# Side-chain replacements in a minibinder for a glycosyl hydrolase 115 C-terminal domain-containing protein

The target is a bacterial glycosyl hydrolase 115 C-terminal domain-containing protein, and the sequence shown may be just one of its domains.

Target sequence: MARSDFNYIPVNHEFTVNSPVFETDFRVELASGQSLAEDPGYLLITVRSVDTASHRIQINGQDLSGFDIPEAPGDSNAWLTYMDRIQPNVLRGGTNNLQITRVGNDNFLVKDMVIHWREAP

Starting design, a 64-residue minibinder: MSEEEEEELEEQLEQMAIKLKLLKYVRDNPGSSLLSEEEINEVLDEAYDMMDRYYELREERRRR

Predicted starting complex, target first:
Amino acid sequence: MARSDFNYIPVNHEFTVNSPVFETDFRVELASGQSLAEDPGYLLITVRSVDTASHRIQINGQDLSGFDIPEAPGDSNAWLTYMDRIQPNVLRGGTNNLQITRVGNDNFLVKDMVIHWREAP
Amino acid sequence: MSEEEEEELEEQLEQMAIKLKLLKYVRDNPGSSLLSEEEINEVLDEAYDMMDRYYELREERRRR
Repeated sequence: MARSDFNYIPVNHEFTVNSPVFETDFRVELASGQSLAEDPGYLLITVRSVDTASHRIQINGQDLSGFDIPEAPGDSNAWLTYMDRIQPNVLRGGTNNLQITRVGNDNFLVKDMVIHWREAP
Repeated sequence: MSEEEEEELEEQLEQMAIKLKLLKYVRDNPGSSLLSEEEINEVLDEAYDMMDRYYELREERRRR
């Protein structure tokens, strides 16, 4: 019986002036008889070459409040995984929309995202 | 929270991301799974609790 669940999004996108937006749908598949809990969701995101903490993530048209993809420490060019909270009531059962938008003059890469949520009877 | 505790939590987040990618593969390929549904659910609940704990500790630092 699932109490928490997740989905994986293979973003695999380089954000440049010519490719500034990545948009895709993803599923929140709820176990039979379950609904989304009022608890927050969480995301994990794996990024590289982020020079400024300015880029936006939107789920279902809503910016994740207070979430900026962090800049890399020092001059690191490694893939780094970050986490932040998804406010309650942003995710929905079934089809959701993800949008990541380059902001400013910073090229960066995103490899993977994980969206994690809780379910309630 | 000390710098060492913060580094430990960051390492745990990275390990968790790897585990979740592997769990996605297991769920997409059910004939290959060595884990029961119950074991998978336990890992998912632990992952959620860890992310929730990490977020709260990070926000407490910001509010100082």

All structures and effects described here are computed from a structural model, so they are plausible predictions that no measurement has verified.

The starting design lays two helices against the target's beta strands. On helix 1, binder Leu20, Leu23, Lys24 and Arg27 gather around target Phe6, while binder Leu13 rests on target Leu44 and Met83. Binder Arg27 forms a salt bridge with target Asp5, and binder Lys21 with target Asp112.

On helix 2, the binder's own Leu44 lies against target Ser4, Asp5, Phe6 and His116. Binder Tyr48, Met51 and Tyr55 surround target Tyr42. Among the acidic residues, binder Asp49 pairs with target Arg118, and binder Asp52 and Glu56 with target Arg85.

Each variant is made from the best design so far and compared with it. Replacements always refer to the binder.

1. The E56N change is predicted to be about neutral for binding. Binder Glu56, on helix 2, forms a salt bridge with target Arg85, and the shorter, uncharged asparagine makes a hydrogen bond to the same residue. A polar contact appears to serve about as well as a charge pair here. The starting design remains the best so far.

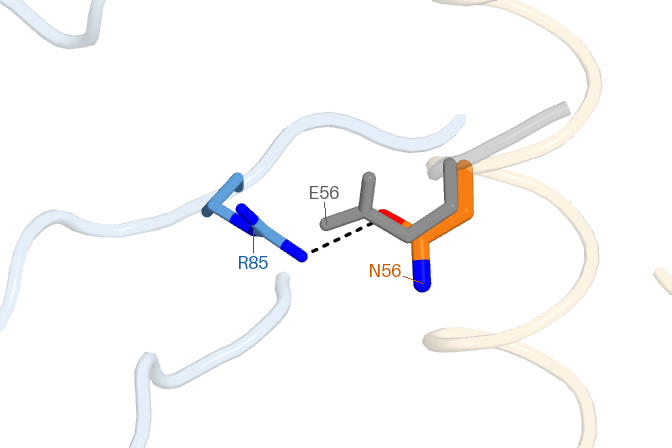
E56N beside target Arg85, with the old side chain in gray, the new one in orange and the target in blue. Dashes in these pictures mark polar contacts in a single prediction; the discussion ignores those that don't recur across predictions.

2. As far as binding the target goes, L44I is predicted to be beneficial. Isoleucine keeps this helix 2 position against target Ser4, Asp5 and Phe6, but gives up the packing and backbone hydrogen bond with target His116. Meanwhile, binder Leu20 reaches target His116 and binder Tyr48 reaches target Ser4. Isoleucine branches closer to the backbone than leucine, which may let its neighbors settle more snugly. L44I is carried forward.

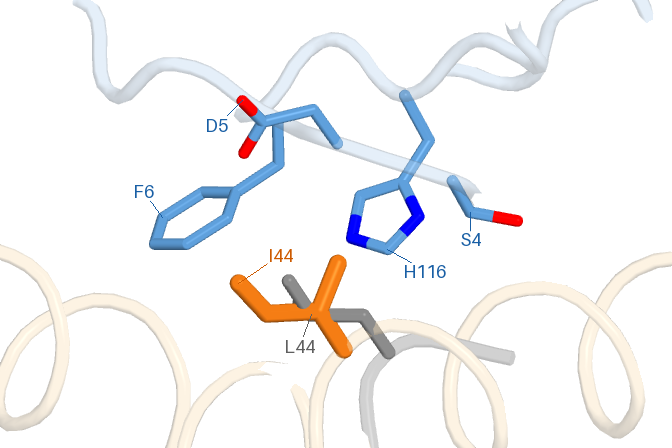
L44I among target Ser4, Asp5, Phe6 and His116.

3. Basically, L23E pushes predicted binding sharply downward. Binder Leu23, on helix 1, lies against the ring of target Phe6, and with glutamate there the binder cannot be placed reliably. A likely reason is that a carboxylate is costly to remove from water and gains little from a nonpolar ring. Leucine stays.

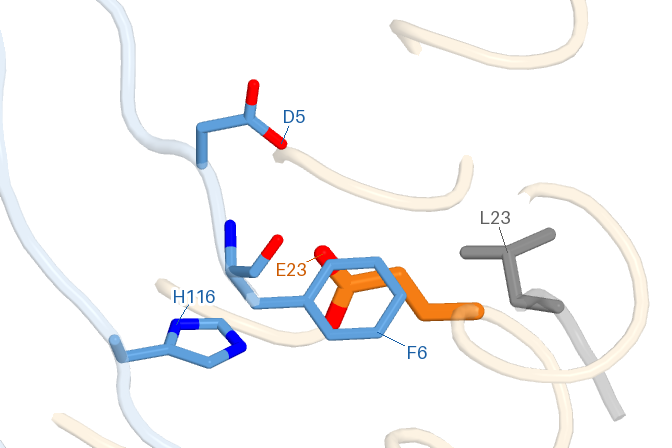
L23E overlaid on the earlier design's pose, near target Asp5, Phe6 and His116.

4. Predicted affinity for the I44L/D52E/E56D variant goes down. Binder Leu44 touches target His116 again, binder Asp56 preserves the salt bridge to target Arg85, and binder Lys21 gains a hydrogen bond to target Thr46. Binder Glu52 still rests on target Tyr42, but lacks aspartate's hydrogen bond to it and its salt bridge to target Arg85. Those losses and the reversal of L44I are both plausible causes, and the variant is set aside.

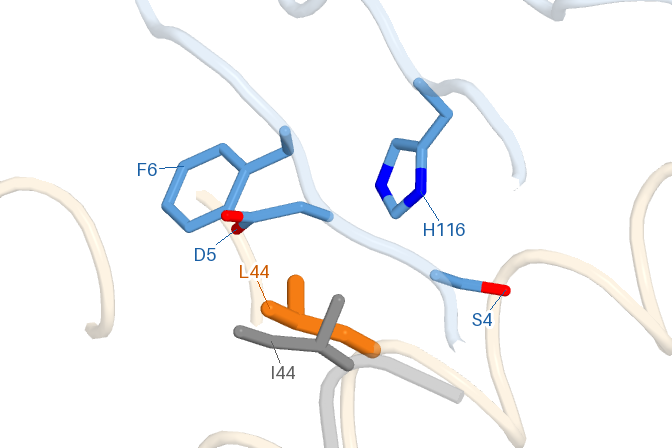
I44L with target Ser4, Asp5, Phe6 and His116.

5. The Y55H change is roughly neutral for modelled binding. Like tyrosine, histidine at this helix 2 position lies against target Tyr42 and Arg85, so a smaller flat ring seems able to do the same job. Binder Ile44 also gains a backbone hydrogen bond to target His116, without evident benefit. The best design so far keeps Tyr55.

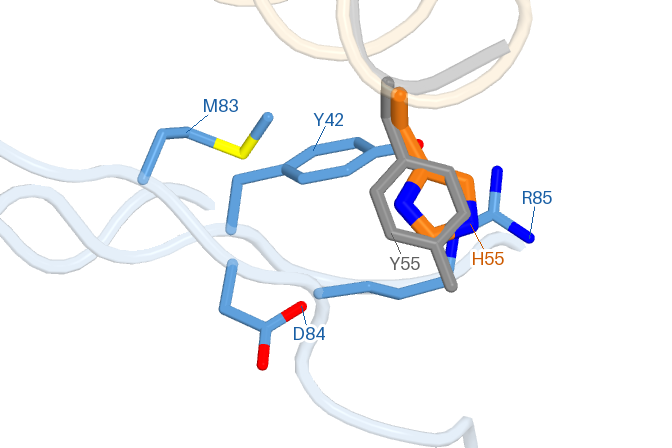
Y55H beside target Tyr42, Met83, Asp84 and Arg85.

6. As far as predicted binding goes, E56D is about neutral. Aspartate is a methylene shorter than glutamate, yet still forms the salt bridge with target Arg85. This suggests that the decline in variant 4 comes from its other replacements. The binder retains Glu56.

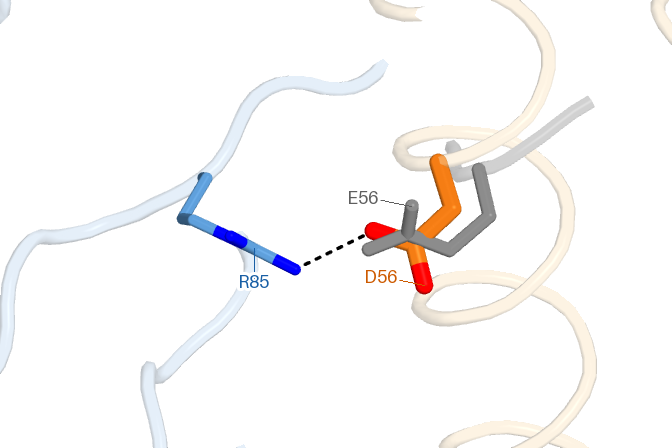
E56D next to target Arg85.

7. In short, I44K/D45S/Y48Q pushes computed binding downward. Binder Lys44 makes a salt bridge to target Asp5, but binder Ser45 loses aspartate's hydrogen bonds to target Ser4. Binder Gln48 bonds to that serine instead, while giving up tyrosine's contacts with target Pro40, Tyr42 and Trp117. Helix 1 also loses some contact with target Phe6 and His116. The new polar pairings apparently cannot repay these losses, and none of the replacements is kept.

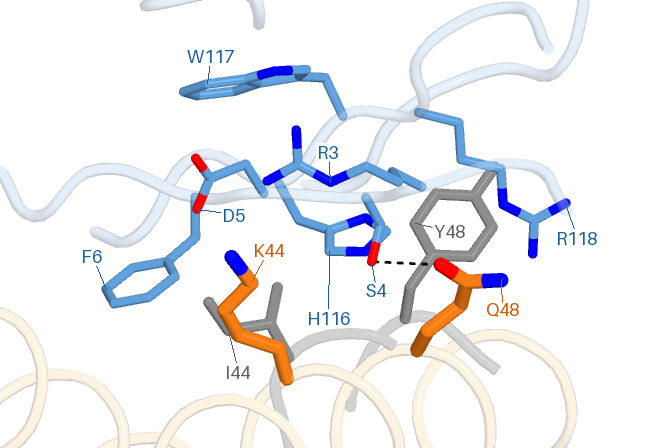
Y48Q and I44K, with target residues including Ser4, Asp5, Phe6, His116 and Arg118.

8. Predicted affinity for the Y48I/M51V/D52M variant drops steeply. The original residues all touch target Tyr42, with binder Met51 also reaching target Leu44, Met83 and His116, and binder Asp52 pairing with target Arg85. The variant has no dependable placement, so its contacts are unknown. Shrinking the large side chains while removing a charge may undermine the middle of helix 2's binding face. The best design so far is unchanged.

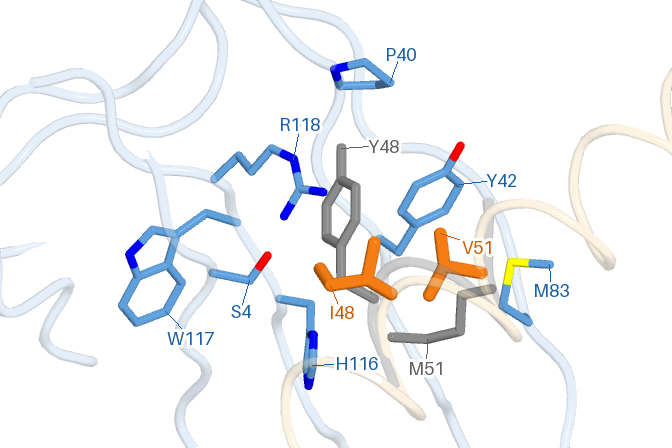
Y48I and M51V overlaid on the earlier design's pose, near target Tyr42, Met83, His116 and Arg118.

9. The R27T change is predicted to hurt binding severely. Binder Arg27, on helix 1, pairs its charged tip with target Asp5 and also lies against target Phe6. Threonine is short and uncharged, so it probably fills neither role, although the model gives no trustworthy arrangement to inspect. Arginine stays.

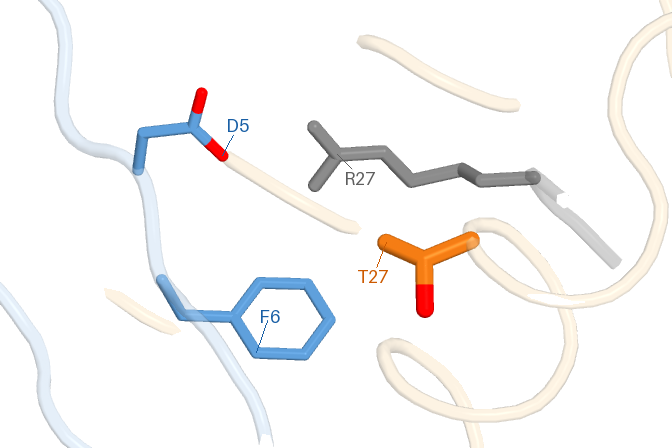
R27T overlaid on the earlier design's pose, beside target Asp5 and Phe6.

10. As far as binding the target goes, R27F is expected to be strongly detrimental. Phenylalanine could in principle stack with target Phe6, but it cannot form a salt bridge with target Asp5, and the binder's position again becomes uncertain. Together with R27T, this suggests that bulk alone cannot substitute for arginine's reach and charge. The binder keeps Arg27.

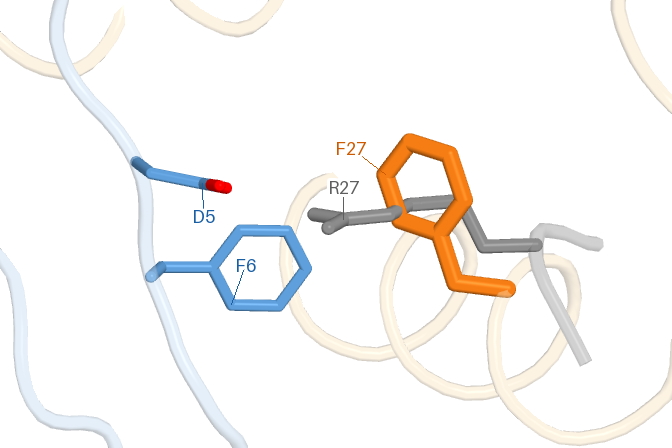
R27F overlaid on the earlier design's pose, beside target Asp5 and Phe6.

11. Basically, L13H/K24E/Y48T pushes predicted binding far downward. Beforehand, binder Leu13 touches target Leu44 and Met83, binder Lys24 lies along target Phe6 and Tyr8, and binder Tyr48 spans target Ser4, Tyr42, Trp117 and Arg118. No reliable complex emerges afterward. Added polarity at a nonpolar patch, a reversed charge and a lost ring could each contribute. The variant is dropped.

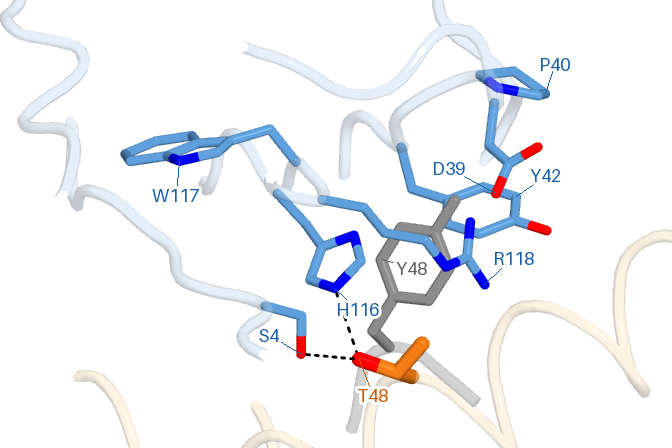
Y48T among target residues including Ser4, Pro40, Tyr42, Trp117 and Arg118.

12. Predicted affinity for the R58P variant goes down. Binder Arg58, late in helix 2, makes a hydrogen bond to the backbone of target Met83 and a salt bridge with target Asp84. Proline makes no lasting contact, and because it lacks a backbone amide hydrogen, it may also disturb the helix. Arginine is retained.

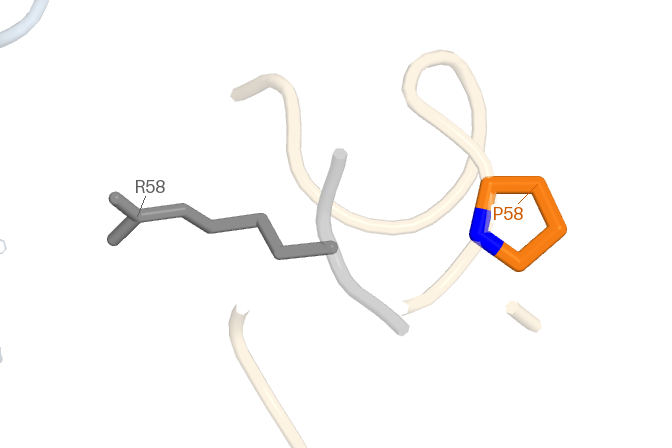
R58P, with the old binder overlaid on the new pose.

13. The Y55I change greatly hurts modelled binding. Binder Tyr55 rests against target Tyr42 and Arg85, whereas the isoleucine variant cannot be positioned with confidence. Since histidine is tolerated here, the site may prefer a flat ring to a branched aliphatic group. Such rings commonly fit well against arginine and other aromatics. Tyrosine stays.

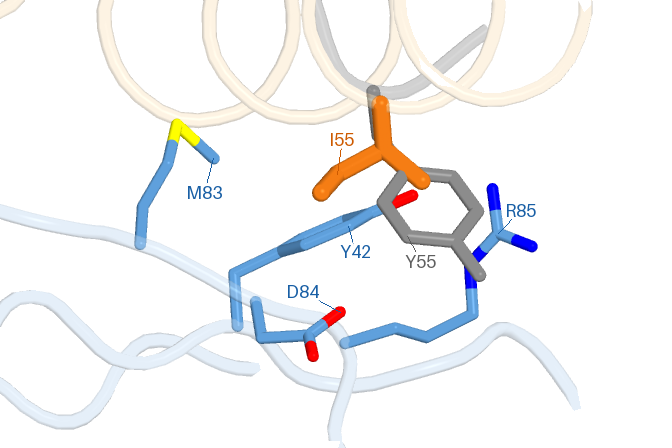
Y55I with target Tyr42, Met83, Asp84 and Arg85.

14. As far as computed binding goes, I18E/I44L/Y54L is detrimental. Binder position 18 has no persistent target contact before or after, and binder Leu54 touches target Met83 as tyrosine does. Binder Leu44 loses target Asp5, and binder Asp45 loses its hydrogen bond to the backbone of target Ser4, though new hydrogen bonds form with target Phe6, Gly66 and His116. These mixed changes give no clear explanation, but variant 2 makes the return to leucine a reasonable suspect. Nothing is carried forward.

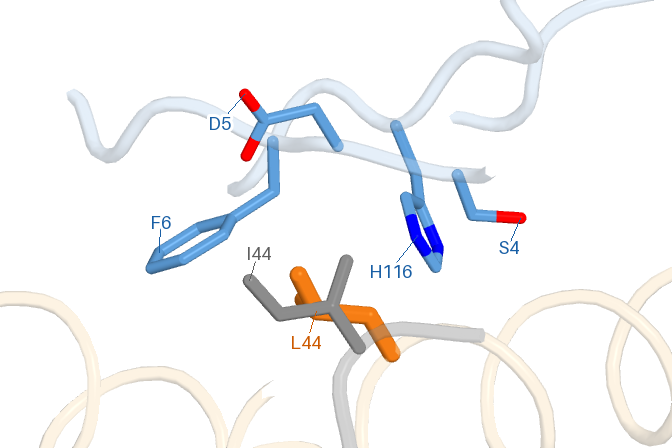
I44L against target Ser4, Asp5, Phe6 and His116.

15. Put simply, I44Y pushes expected binding sharply downward. Binder Ile44 fits against target Ser4, Asp5 and Phe6, and tyrosine leaves the complex without a credible arrangement. Its ring may be too large for the space. With leucine also less favored and lysine part of a poorer variant, a compact, beta-branched shape seems to suit this position. Isoleucine stays.

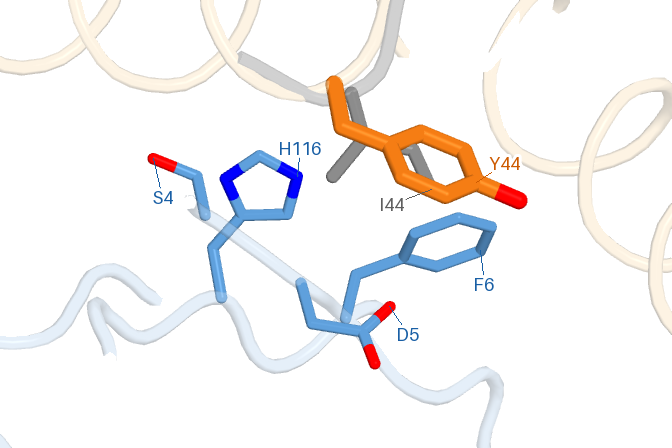
I44Y near target Ser4, Asp5, Phe6 and His116.

16. Predicted affinity for the Y48F variant stays about the same. Removing the hydroxyl costs the hydrogen bond to the backbone of target Pro40, but the ring still meets target Ser4, Tyr42, Trp117 and Arg118, and now His116 as well. Binder Ile44 trades contact with target Ser4 for a backbone hydrogen bond to target His116. The ring probably matters more than the hydroxyl, consistent with variants 7, 8 and 11, although those carry other replacements too. The binder keeps Tyr48.

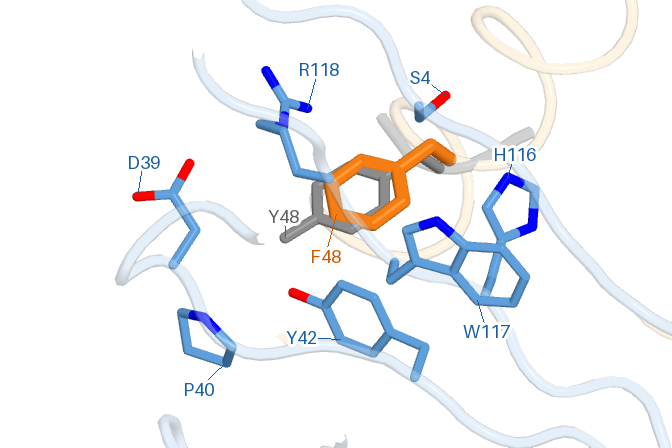
Y48F among target Ser4, Pro40, Tyr42, His116, Trp117 and Arg118.

17. The L13I/L23Y/E56Q change is predicted to hurt binding. Binder Ile13 only grazes target Leu44 and loses target Met83, while binder Tyr23 hardly reaches target Phe6. Binder Leu20 parts from target Val114, and binder Gln56 no longer holds target Arg85. Because E56N removes the same charge without evident cost, looser packing along helix 1 seems the likelier cause, though it is not isolated. The variant is set aside.

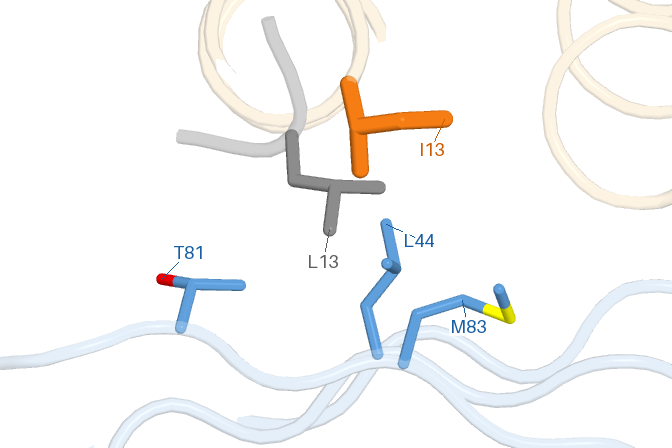
L13I beside target Leu44, Thr81 and Met83.

18. As far as binding the target goes, K21R/R27W/D52E is predicted to be detrimental. Binder Arg21 and Trp27 make no sustained contacts, forfeiting the salt bridges to target Asp112 and Asp5 and their predecessors' packing with target Tyr8 and Phe6. Binder Glu52 keeps only its packing with target Tyr42, and both it and binder Glu56 lose target Arg85. Lost charge pairs plausibly explain the decline, but not why it is milder than with R27T or R27F alone. The best design so far is unchanged.

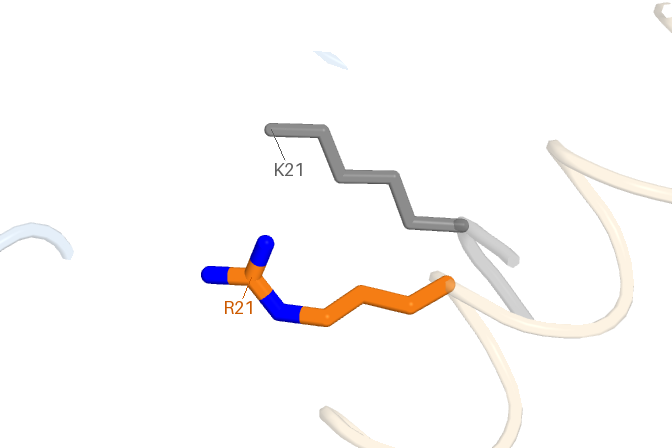
K21R, with the old binder overlaid on the new pose.

19. Basically, A47L/M51E/Y55H pushes predicted binding far upward. On helix 2, binder Ala47 only brushes target His116, whereas leucine reaches target Leu44, Met83 and His116, a patch previously covered by binder Met51. Binder Glu51 stays against target Tyr42 and Met83, adding a hydrogen bond to that tyrosine and a salt bridge to target Arg85. Binder His55 makes only glancing contacts. The whole binder shifts: its Met16 gains target Leu44 and Thr81, its Leu13 moves from target Met83 to Tyr82, and its Leu20 leaves target Phe6 and His116. Leucine may take over the nonpolar work, freeing position 51 for polar bonds. Y55H alone is about neutral, which points toward the other replacements, but neither is tested separately. All three are carried forward.

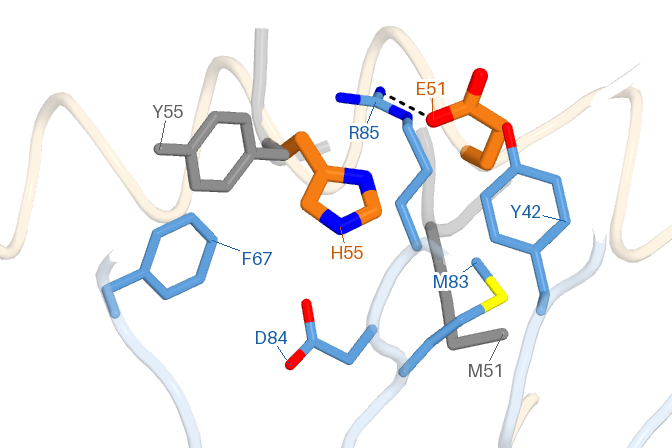
M51E and Y55H near target Tyr42, Phe67, Met83, Asp84 and Arg85, with the old binder overlaid on the new pose.

The best design overall is variant 19, which carries L44I/A47L/M51E/Y55H relative to the start. It is predicted to bind far better than the starting design, and its interface is modelled with confidence.

Final design: MSEEEEEELEEQLEQMAIKLKLLKYVRDNPGSSLLSEEEINEVIDELYDMEDRYHELREERRRR

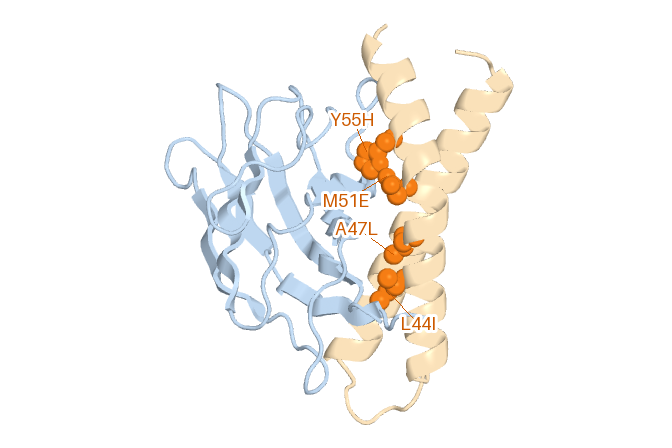
The final complex, with the target in pale blue, the binder in pale orange and the side chains that differ from the start as orange spheres.

For this target, the predictions favor well-fitted nonpolar side chains on the strands, bordered by matching charges. Around target Asp5 and Phe6, they favor binder Leu23 for nonpolar cover, Ile44 for its compact shape and Arg27 for its reach and positive charge. In the final pose, binder Met16 and Leu47 cover target Leu44 and Met83, with binder Leu20 alongside.

Near target Tyr42 and Arg118, the predictions favor an aromatic ring at binder position 48, either tyrosine or phenylalanine. Target Arg85 is best served by acidic partners, here binder Asp52 and Glu51, with the glutamate supported only in combination with binder Leu47 and His55. In the earlier pose, binder position 55 accepts tyrosine or histidine, and position 56 accepts glutamate, aspartate or asparagine.

The predictions argue against glutamate at binder position 23, giving up arginine at 27, a bulky ring at 44, isoleucine at 55 and proline at 58. They also suggest caution about removing the ring at 48 or lengthening the acid at 52, although that evidence comes only from combined replacements.